User: How does this 67-residue minibinder sit on its target, a rubrerythrin diiron-binding domain-containing protein from a Thermoplasmatota archaeon?

Target: MRNDVEEISFKELLGYSIEGEEVAHEAYMEISEKLSGLASDRFQNLAKDELDHKQKLLKLHEHEFGDKEYIIPKGEGFPPHEGDFIKIDTDKLNSLISTLESAIEAEKDAYELYYRLAEKIGKHSALFNYIALMEKGHQVSLEEEKEMYEEILKEKAKREDITIDELGFSRYE

Starting design: FAEEFARRAEELAREVSGPLRGEARFFLRIFRVLVARYADDSEESRERIANLFNQFEAAVEYLRARQ

In silico complex, binder last:
């Protein structure tokens, strides 16, 4: 008989991951709706990735546990997923930079979670490594975007009215 | 050292065909960016690049299995 503690621990980690993807999807969608043009498109792409991750994890949950009724665990080791970085004033570049800093930290936390899952649950390590590398890519993309905005602030300090829509650039170029 | 891993990563990404090629190209871009960040000759940087390559290889294998 397989130890029930081991199965519950995996189920809890998987449920935590699924909830994290939902929170991230909602966060990126909300940011995208407050923006326009290319900036909005970049956040929509991030949101799409997080939804795709959630769907893959739900499919795994159904395969392993017979349904998609995941558990949202609480207590030590399961800090609440934070969405506070979502609520930004898109009219100010400084507020967006601060939001990007928070998103970067959330992506780092997600990477560590999937890295740990890949080590712990070897049976599914290919999926967890795939998602981990996606989250690392999100981190890099957000860092690049933040660096661009920071350089603009440094060069344009006297233009306090610079908006996100003026800055457009491609996620994948 | 870093150039060798970059070349191997490019070869692996080329093995992904069809609709998933874009994701393989995204992973390759990210790998190249991170390798450039680690491009000193320190032992720590060499270990980071090797570990990153192992993750990249696993992610590409996941893509190939889903075609």

Reply: The structures here are modeled, so every effect on binding is a prediction rather than a measurement. The binder lays helices 2 and 3 against a helical surface. Its F26, F27, F56, A59 and L63 cover a hydrophobic patch formed by target Y130, L133 and M134. Binder Y62 lies against target K56, A126, L127 and Y130, while binder I30 and L34 meet target V140.

Around these contacts, binder R29 and R37 form salt bridges to target E144 and E143, respectively. Binder E23 hydrogen-bonds to target Y130, and binder Q55 to target Y111.

User: What does R37->K do in the binder?

Reply: It is predicted to weaken binding relative to the start. Lysine keeps the salt bridge to target E143, so the contacts alone do not explain the preference for arginine.

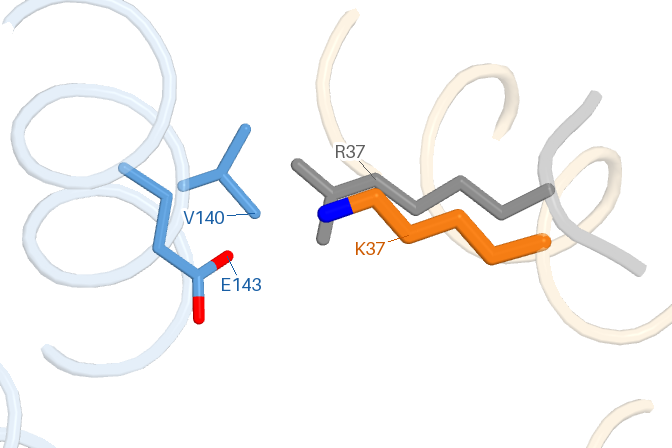
R37->K near target V140 and E143, with the old side chain gray, the new one orange and target residues blue. Throughout, dashed lines are the polar contacts of just the one model drawn; the text follows the consensus of the predictions, so the two can differ.

User: What about F26->W with Y62->D?

Reply: Predicted binding is greatly reduced. The variant has no reliable placement, so its contacts cannot be read. Tryptophan may crowd target M134 and G137, and aspartate removes an aromatic ring from beside target Y130, but either substitution could be responsible.

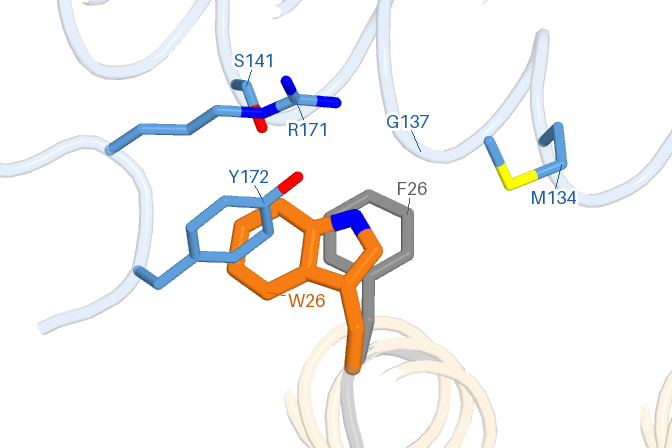
F26->W, overlaid on the earlier pose, near target M134, G137 and S141.

User: And F27->W with Q55->M?

Reply: The calculation strongly disfavors the pair, and the pose becomes uncertain. A larger ring may not fit the target's hydrophobic patch, while methionine cannot reproduce glutamine's hydrogen bonding to target Y111.

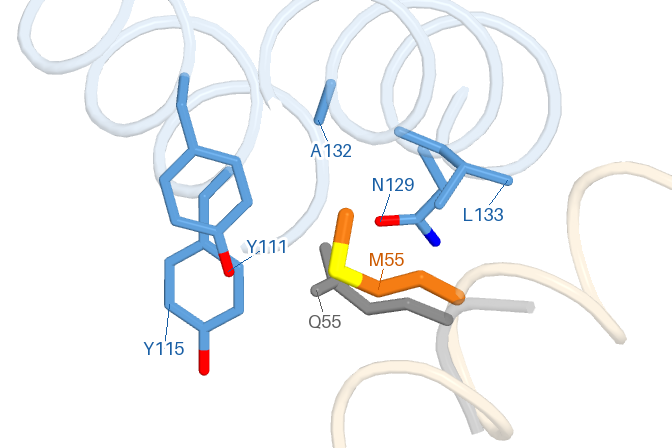
Q55->M near target Y111, Y115 and N129.

User: How do F27->Y and Y62->W fare together?

Reply: They are predicted to weaken binding sharply, with no dependable pose. Both positions stay aromatic, which suggests that ring size or hydroxyl placement matters around target Y130.

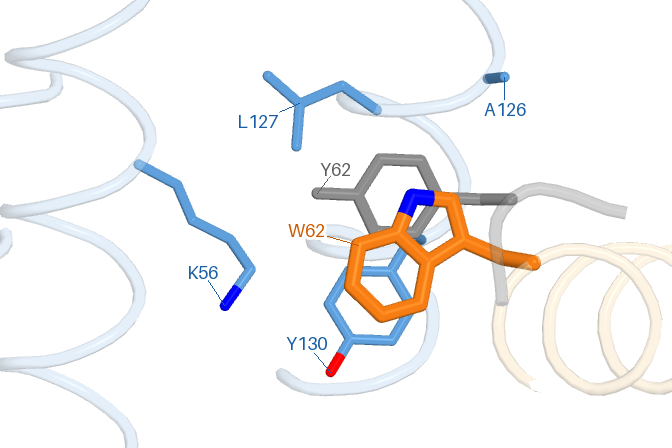
Y62->W beside target K56, A126, L127 and Y130.

User: What happens with E23->A, L34->N and Q55->V?

Reply: Predicted binding falls far below that of the start, and the model cannot place the binder with confidence. The side chains that hydrogen-bond to target Y130 and Y111 disappear along with the leucine against target K136 and V140, so their individual costs are unknown.

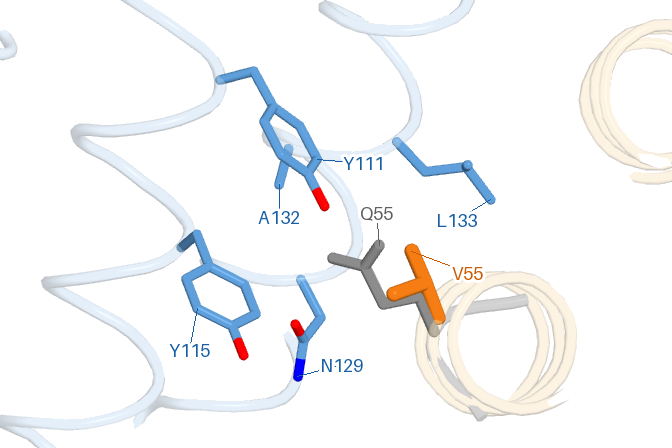
Q55->V, overlaid on the earlier pose, near target Y111, Y115 and N129.

User: What about I30->T alone?

Reply: It is predicted to strengthen binding and becomes the running best. On helix 2, isoleucine touches target G137 and V140, whereas threonine touches K136 and G137. Glycine leaves the target backbone exposed, and a smaller, more polar side chain may sit there more comfortably.

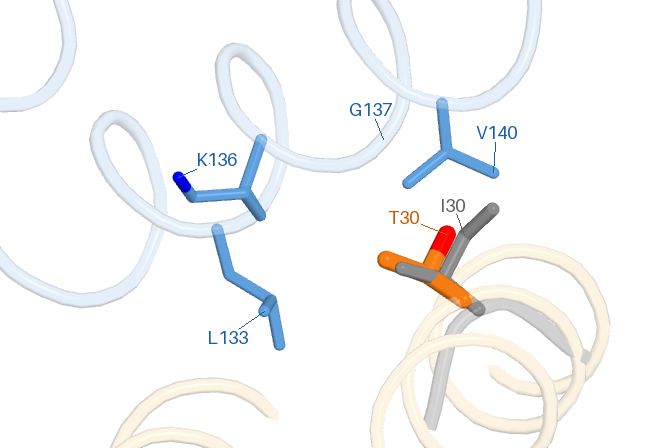
I30->T beside target L133, K136, G137 and V140.

User: On that background, what do R37->N, L52->F and Y62->L do?

Reply: This variant is strongly disfavored by the calculation. Binder N37 loses the salt bridge to target E143, binder F52 only grazes target Y111, and binder L62 retains only target Y130 among the tyrosine's partners. Packing also recedes at binder E23, L34 and A58, suggesting a broadly loosened interface.

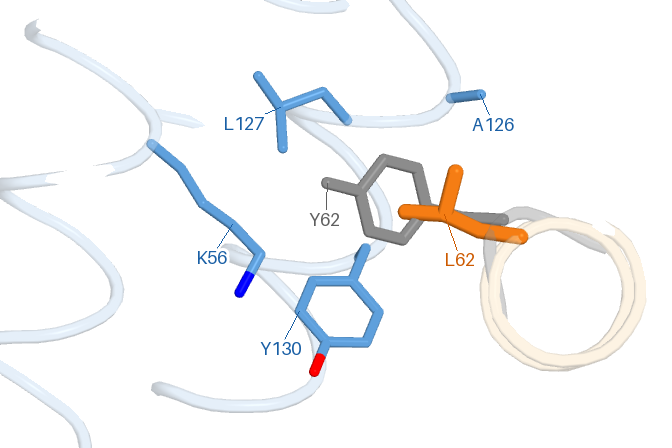
Y62->L near target K56, A126, L127 and Y130.

User: How does Q55->H compare?

Reply: Predicted binding is reduced. In the running best, binder Q55 hydrogen-bonds to target Y111 and N129. Histidine keeps the Y111 bond and adds packing against target Y115, but gives up the N129 bond, which may outweigh that gain.

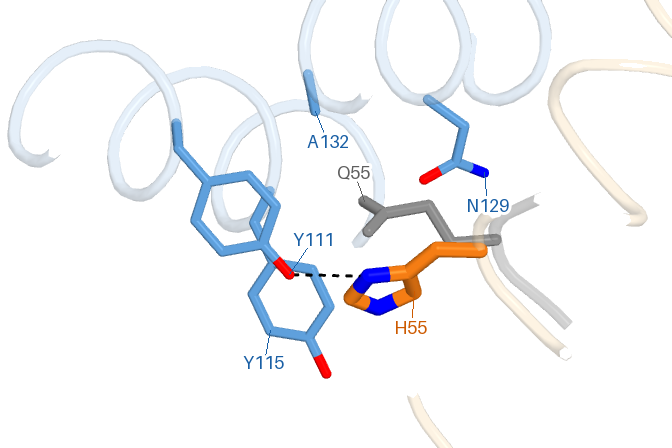
Q55->H near target Y111, Y115 and N129.

User: And F56->Q, A58->M and R66->W, all on helix 3?

Reply: Together they are predicted to weaken binding greatly. Binder Q56 and M58 still touch target L133 and N129, respectively, and binder W66 reaches target K56, but binder A59 loses target L133. A polar amide on the hydrophobic patch or extra bulk at position 58 could be the cost.

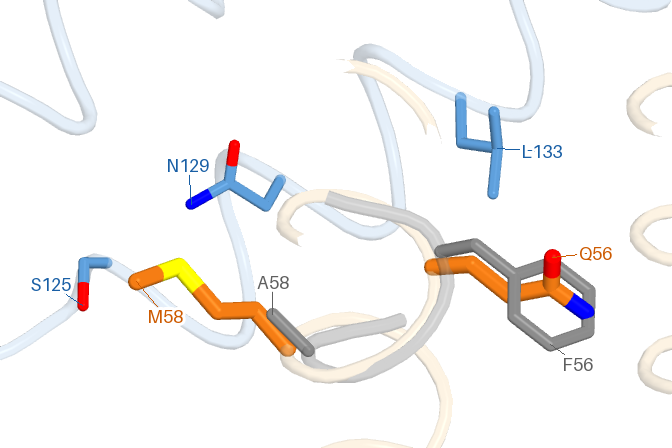
A58->M and F56->Q near target S125, N129 and L133.

User: What does A59->M do?

Reply: The calculation disfavors it. Alanine fits against target Y130 and L133, while methionine keeps only L133. Binder Q55 gains contacts, but binder F56, A58 and Y62 each lose packing, as though the longer side chain displaces helix 3.

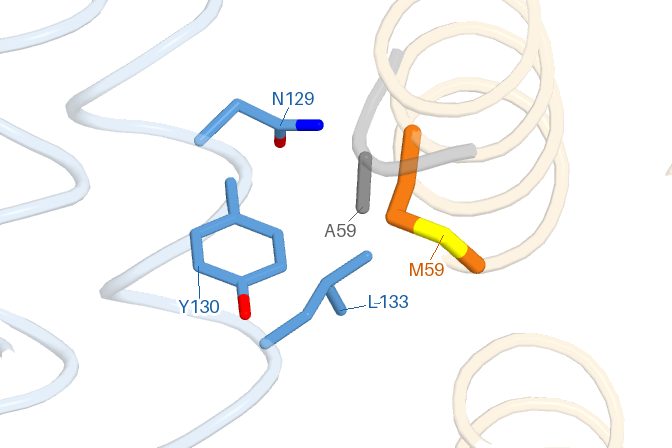
A59->M beside target N129, Y130 and L133.

User: What about E23->K with F56->M?

Reply: Predicted binding is reduced. Lysine removes a like-charge pairing with target D52 and forms a salt bridge to target D49, but loses the hydrogen bond to target Y130. Binder M56 still meets target L133, and binder R37 switches from target E143 to E147. Better charge matching at position 23 is evidently not enough to carry this pair.

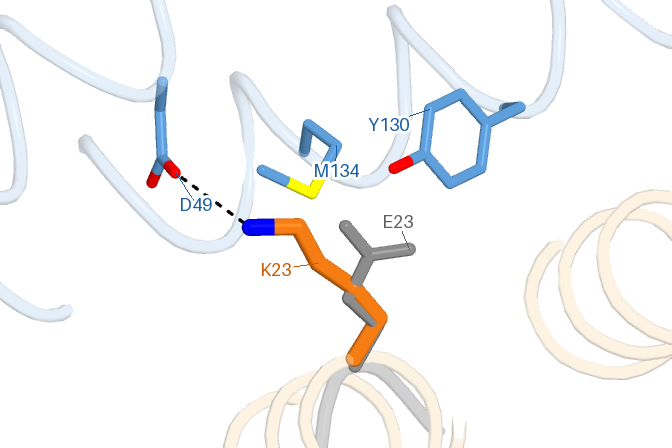
E23->K near target D49, Y130 and M134.

User: How about E23->Q, Q55->R and L63->T?

Reply: A large drop in binding is predicted. Binder Q23 and T63 only brush target Y130. Binder R55 keeps a hydrogen bond to target N129 but trades target Y111 for Y115. Thinner coverage of Y130 is a plausible contributor.

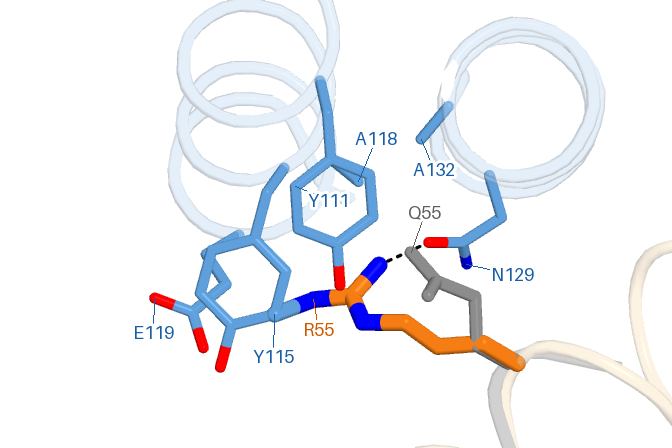
Q55->R near target Y111, Y115, E119 and N129.

User: And R29->W with L34->Q?

Reply: This pair is predicted to weaken binding. Tryptophan lies across target V140, S141 and E144 but cannot keep the E144 salt bridge. Glutamine loses target V140, and binder F56 leaves target L133. The new packing apparently does not repay those losses.

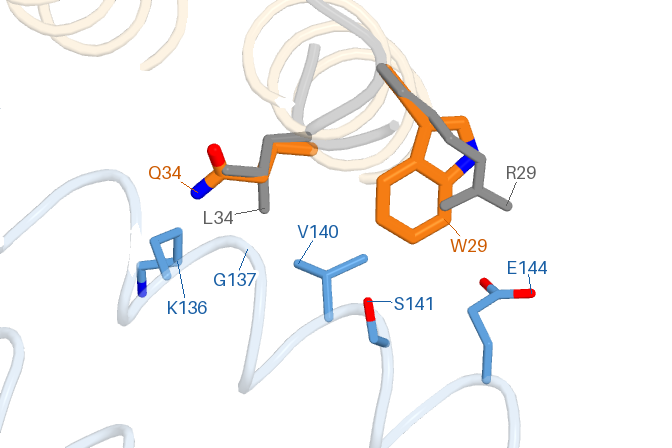
R29->W and L34->Q near target K136, V140, S141 and E144.

User: What does L34->M change?

Reply: Predicted binding is essentially unchanged, so the running best keeps leucine. Methionine covers the same target residues, K136 and V140, as might be expected of a similarly sized nonpolar side chain.

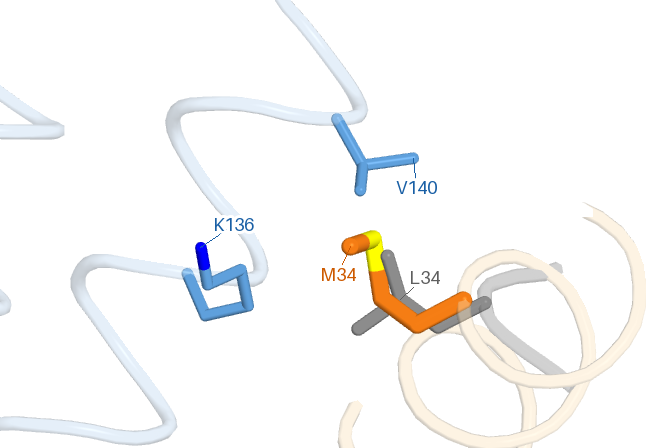
L34->M beside target K136 and V140.

User: What about L34->K, Q55->E and Y62->W?

Reply: The calculation heavily disfavors them. Binder W62 keeps the tyrosine's partners, and binder E55 gains a salt bridge to target K136 while losing the bond to target N129. Binder K34 no longer touches target K136, perhaps through charge repulsion, and binder F56 and A58 lose their packing. No single cause can be isolated.

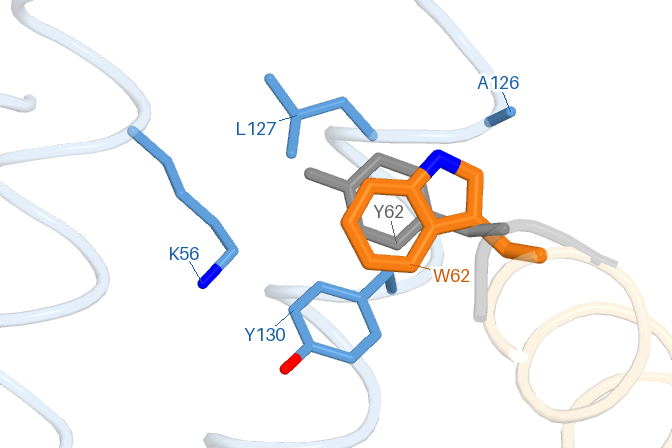
Y62->W near target K56, A126, L127 and Y130.

User: How do F27->L and L52->Y fare?

Reply: Predicted binding is improved, and both join T30 in the running best. Binder L27 keeps phenylalanine's contacts with target Y130, L133 and M134. Binder position 52, which previously only skims target L133, now rests against target Y111 and K136. That added reach may offset packing lost at binder E23, L34 and A59, though neither substitution is tested alone.

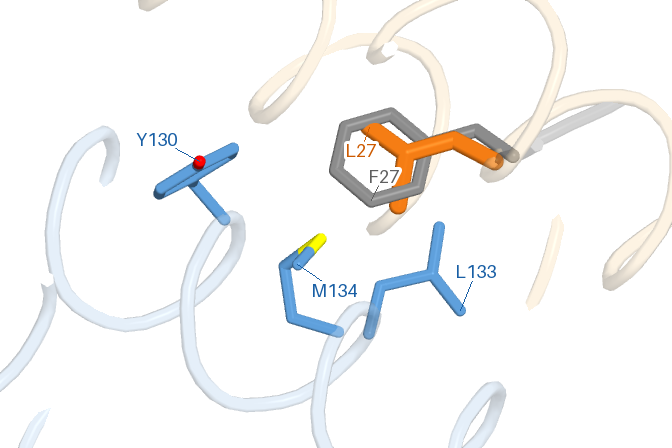
F27->L beside target Y130, L133 and M134.

User: What happens with E23->P?

Reply: Binding is predicted to stay about level, and E23 is retained. Proline loses the hydrogen bond to target Y130 and hardly touches that residue, which suggests the bond is dispensable in this background.

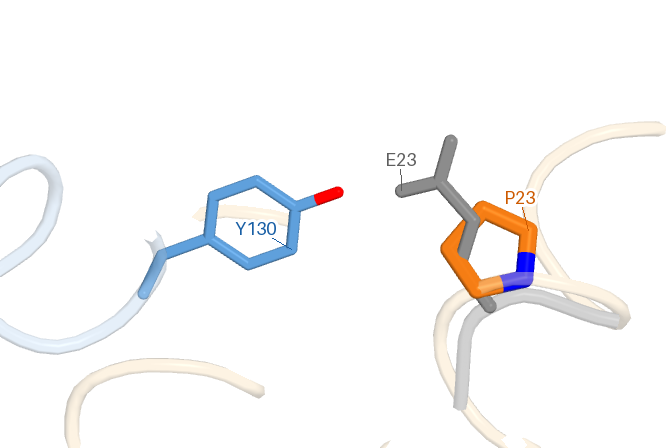
E23->P near target Y130.

User: And Q55->V, A58->S and R66->Q?

Reply: This variant is favored by the calculation, so all three enter the running best. Valine gives up the hydrogen bonds to target Y111 and N129 and nestles against target Y115 and N129. Serine adds its own hydrogen bond to N129, possibly taking over glutamine's role. Binder position 66 has no stable target contact before or after. Q55->V also appears in a strongly disfavored variant above, so a combined outcome is no verdict on each member.

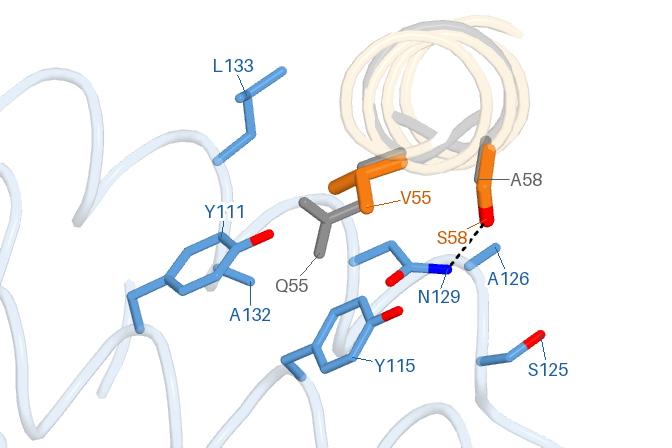
Q55->V and A58->S near target Y111, Y115 and N129.

User: What does L34->V do?

Reply: It leaves predicted binding about the same, and leucine stays. Either side chain contacts target K136, while binder T30 gains a contact with target L133 without evident benefit.

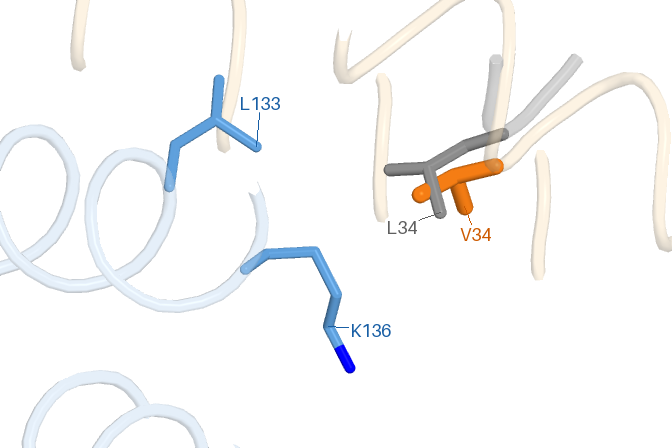
L34->V near target L133 and K136.

User: Which design comes out best overall?

Reply: It carries F27->L, I30->T, L52->Y, Q55->V, A58->S and R66->Q. Its interface is modeled with confidence, and its predicted binding is greatly improved over the start.

Final design: FAEEFARRAEELAREVSGPLRGEARFLLRTFRVLVARYADDSEESRERIANYFNVFESAVEYLRAQQ

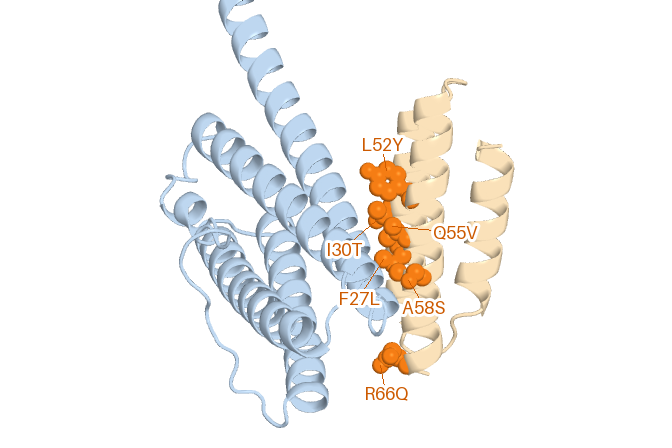
The final complex, with the target pale blue, the binder pale orange and side chains that differ from the start as orange spheres.

User: What does this target want from a binder?

Reply: The predictions favor close hydrophobic coverage of target Y130, L133 and M134 by binder F26, L27, F56, Y62 and L63, with a small alanine at position 59. They prefer threonine to isoleucine at binder position 30, opposite target G137. Binder R29 and R37 pair with target E144 and E143, and arginine is preferred to lysine at 37. Binder position 34 accepts leucine, methionine or valine.

On helix 3, the favored combinations place binder Y52 against target Y111 and K136, binder V55 against target Y115, and binder S58 in a hydrogen bond with target N129.

The predictions argue against methionine at binder position 59 and histidine at 55. They also caution against larger rings at 26 or 27, polar residues at 34 or 56, and replacing R29, Y62 or L63, although that evidence comes only from combined substitutions.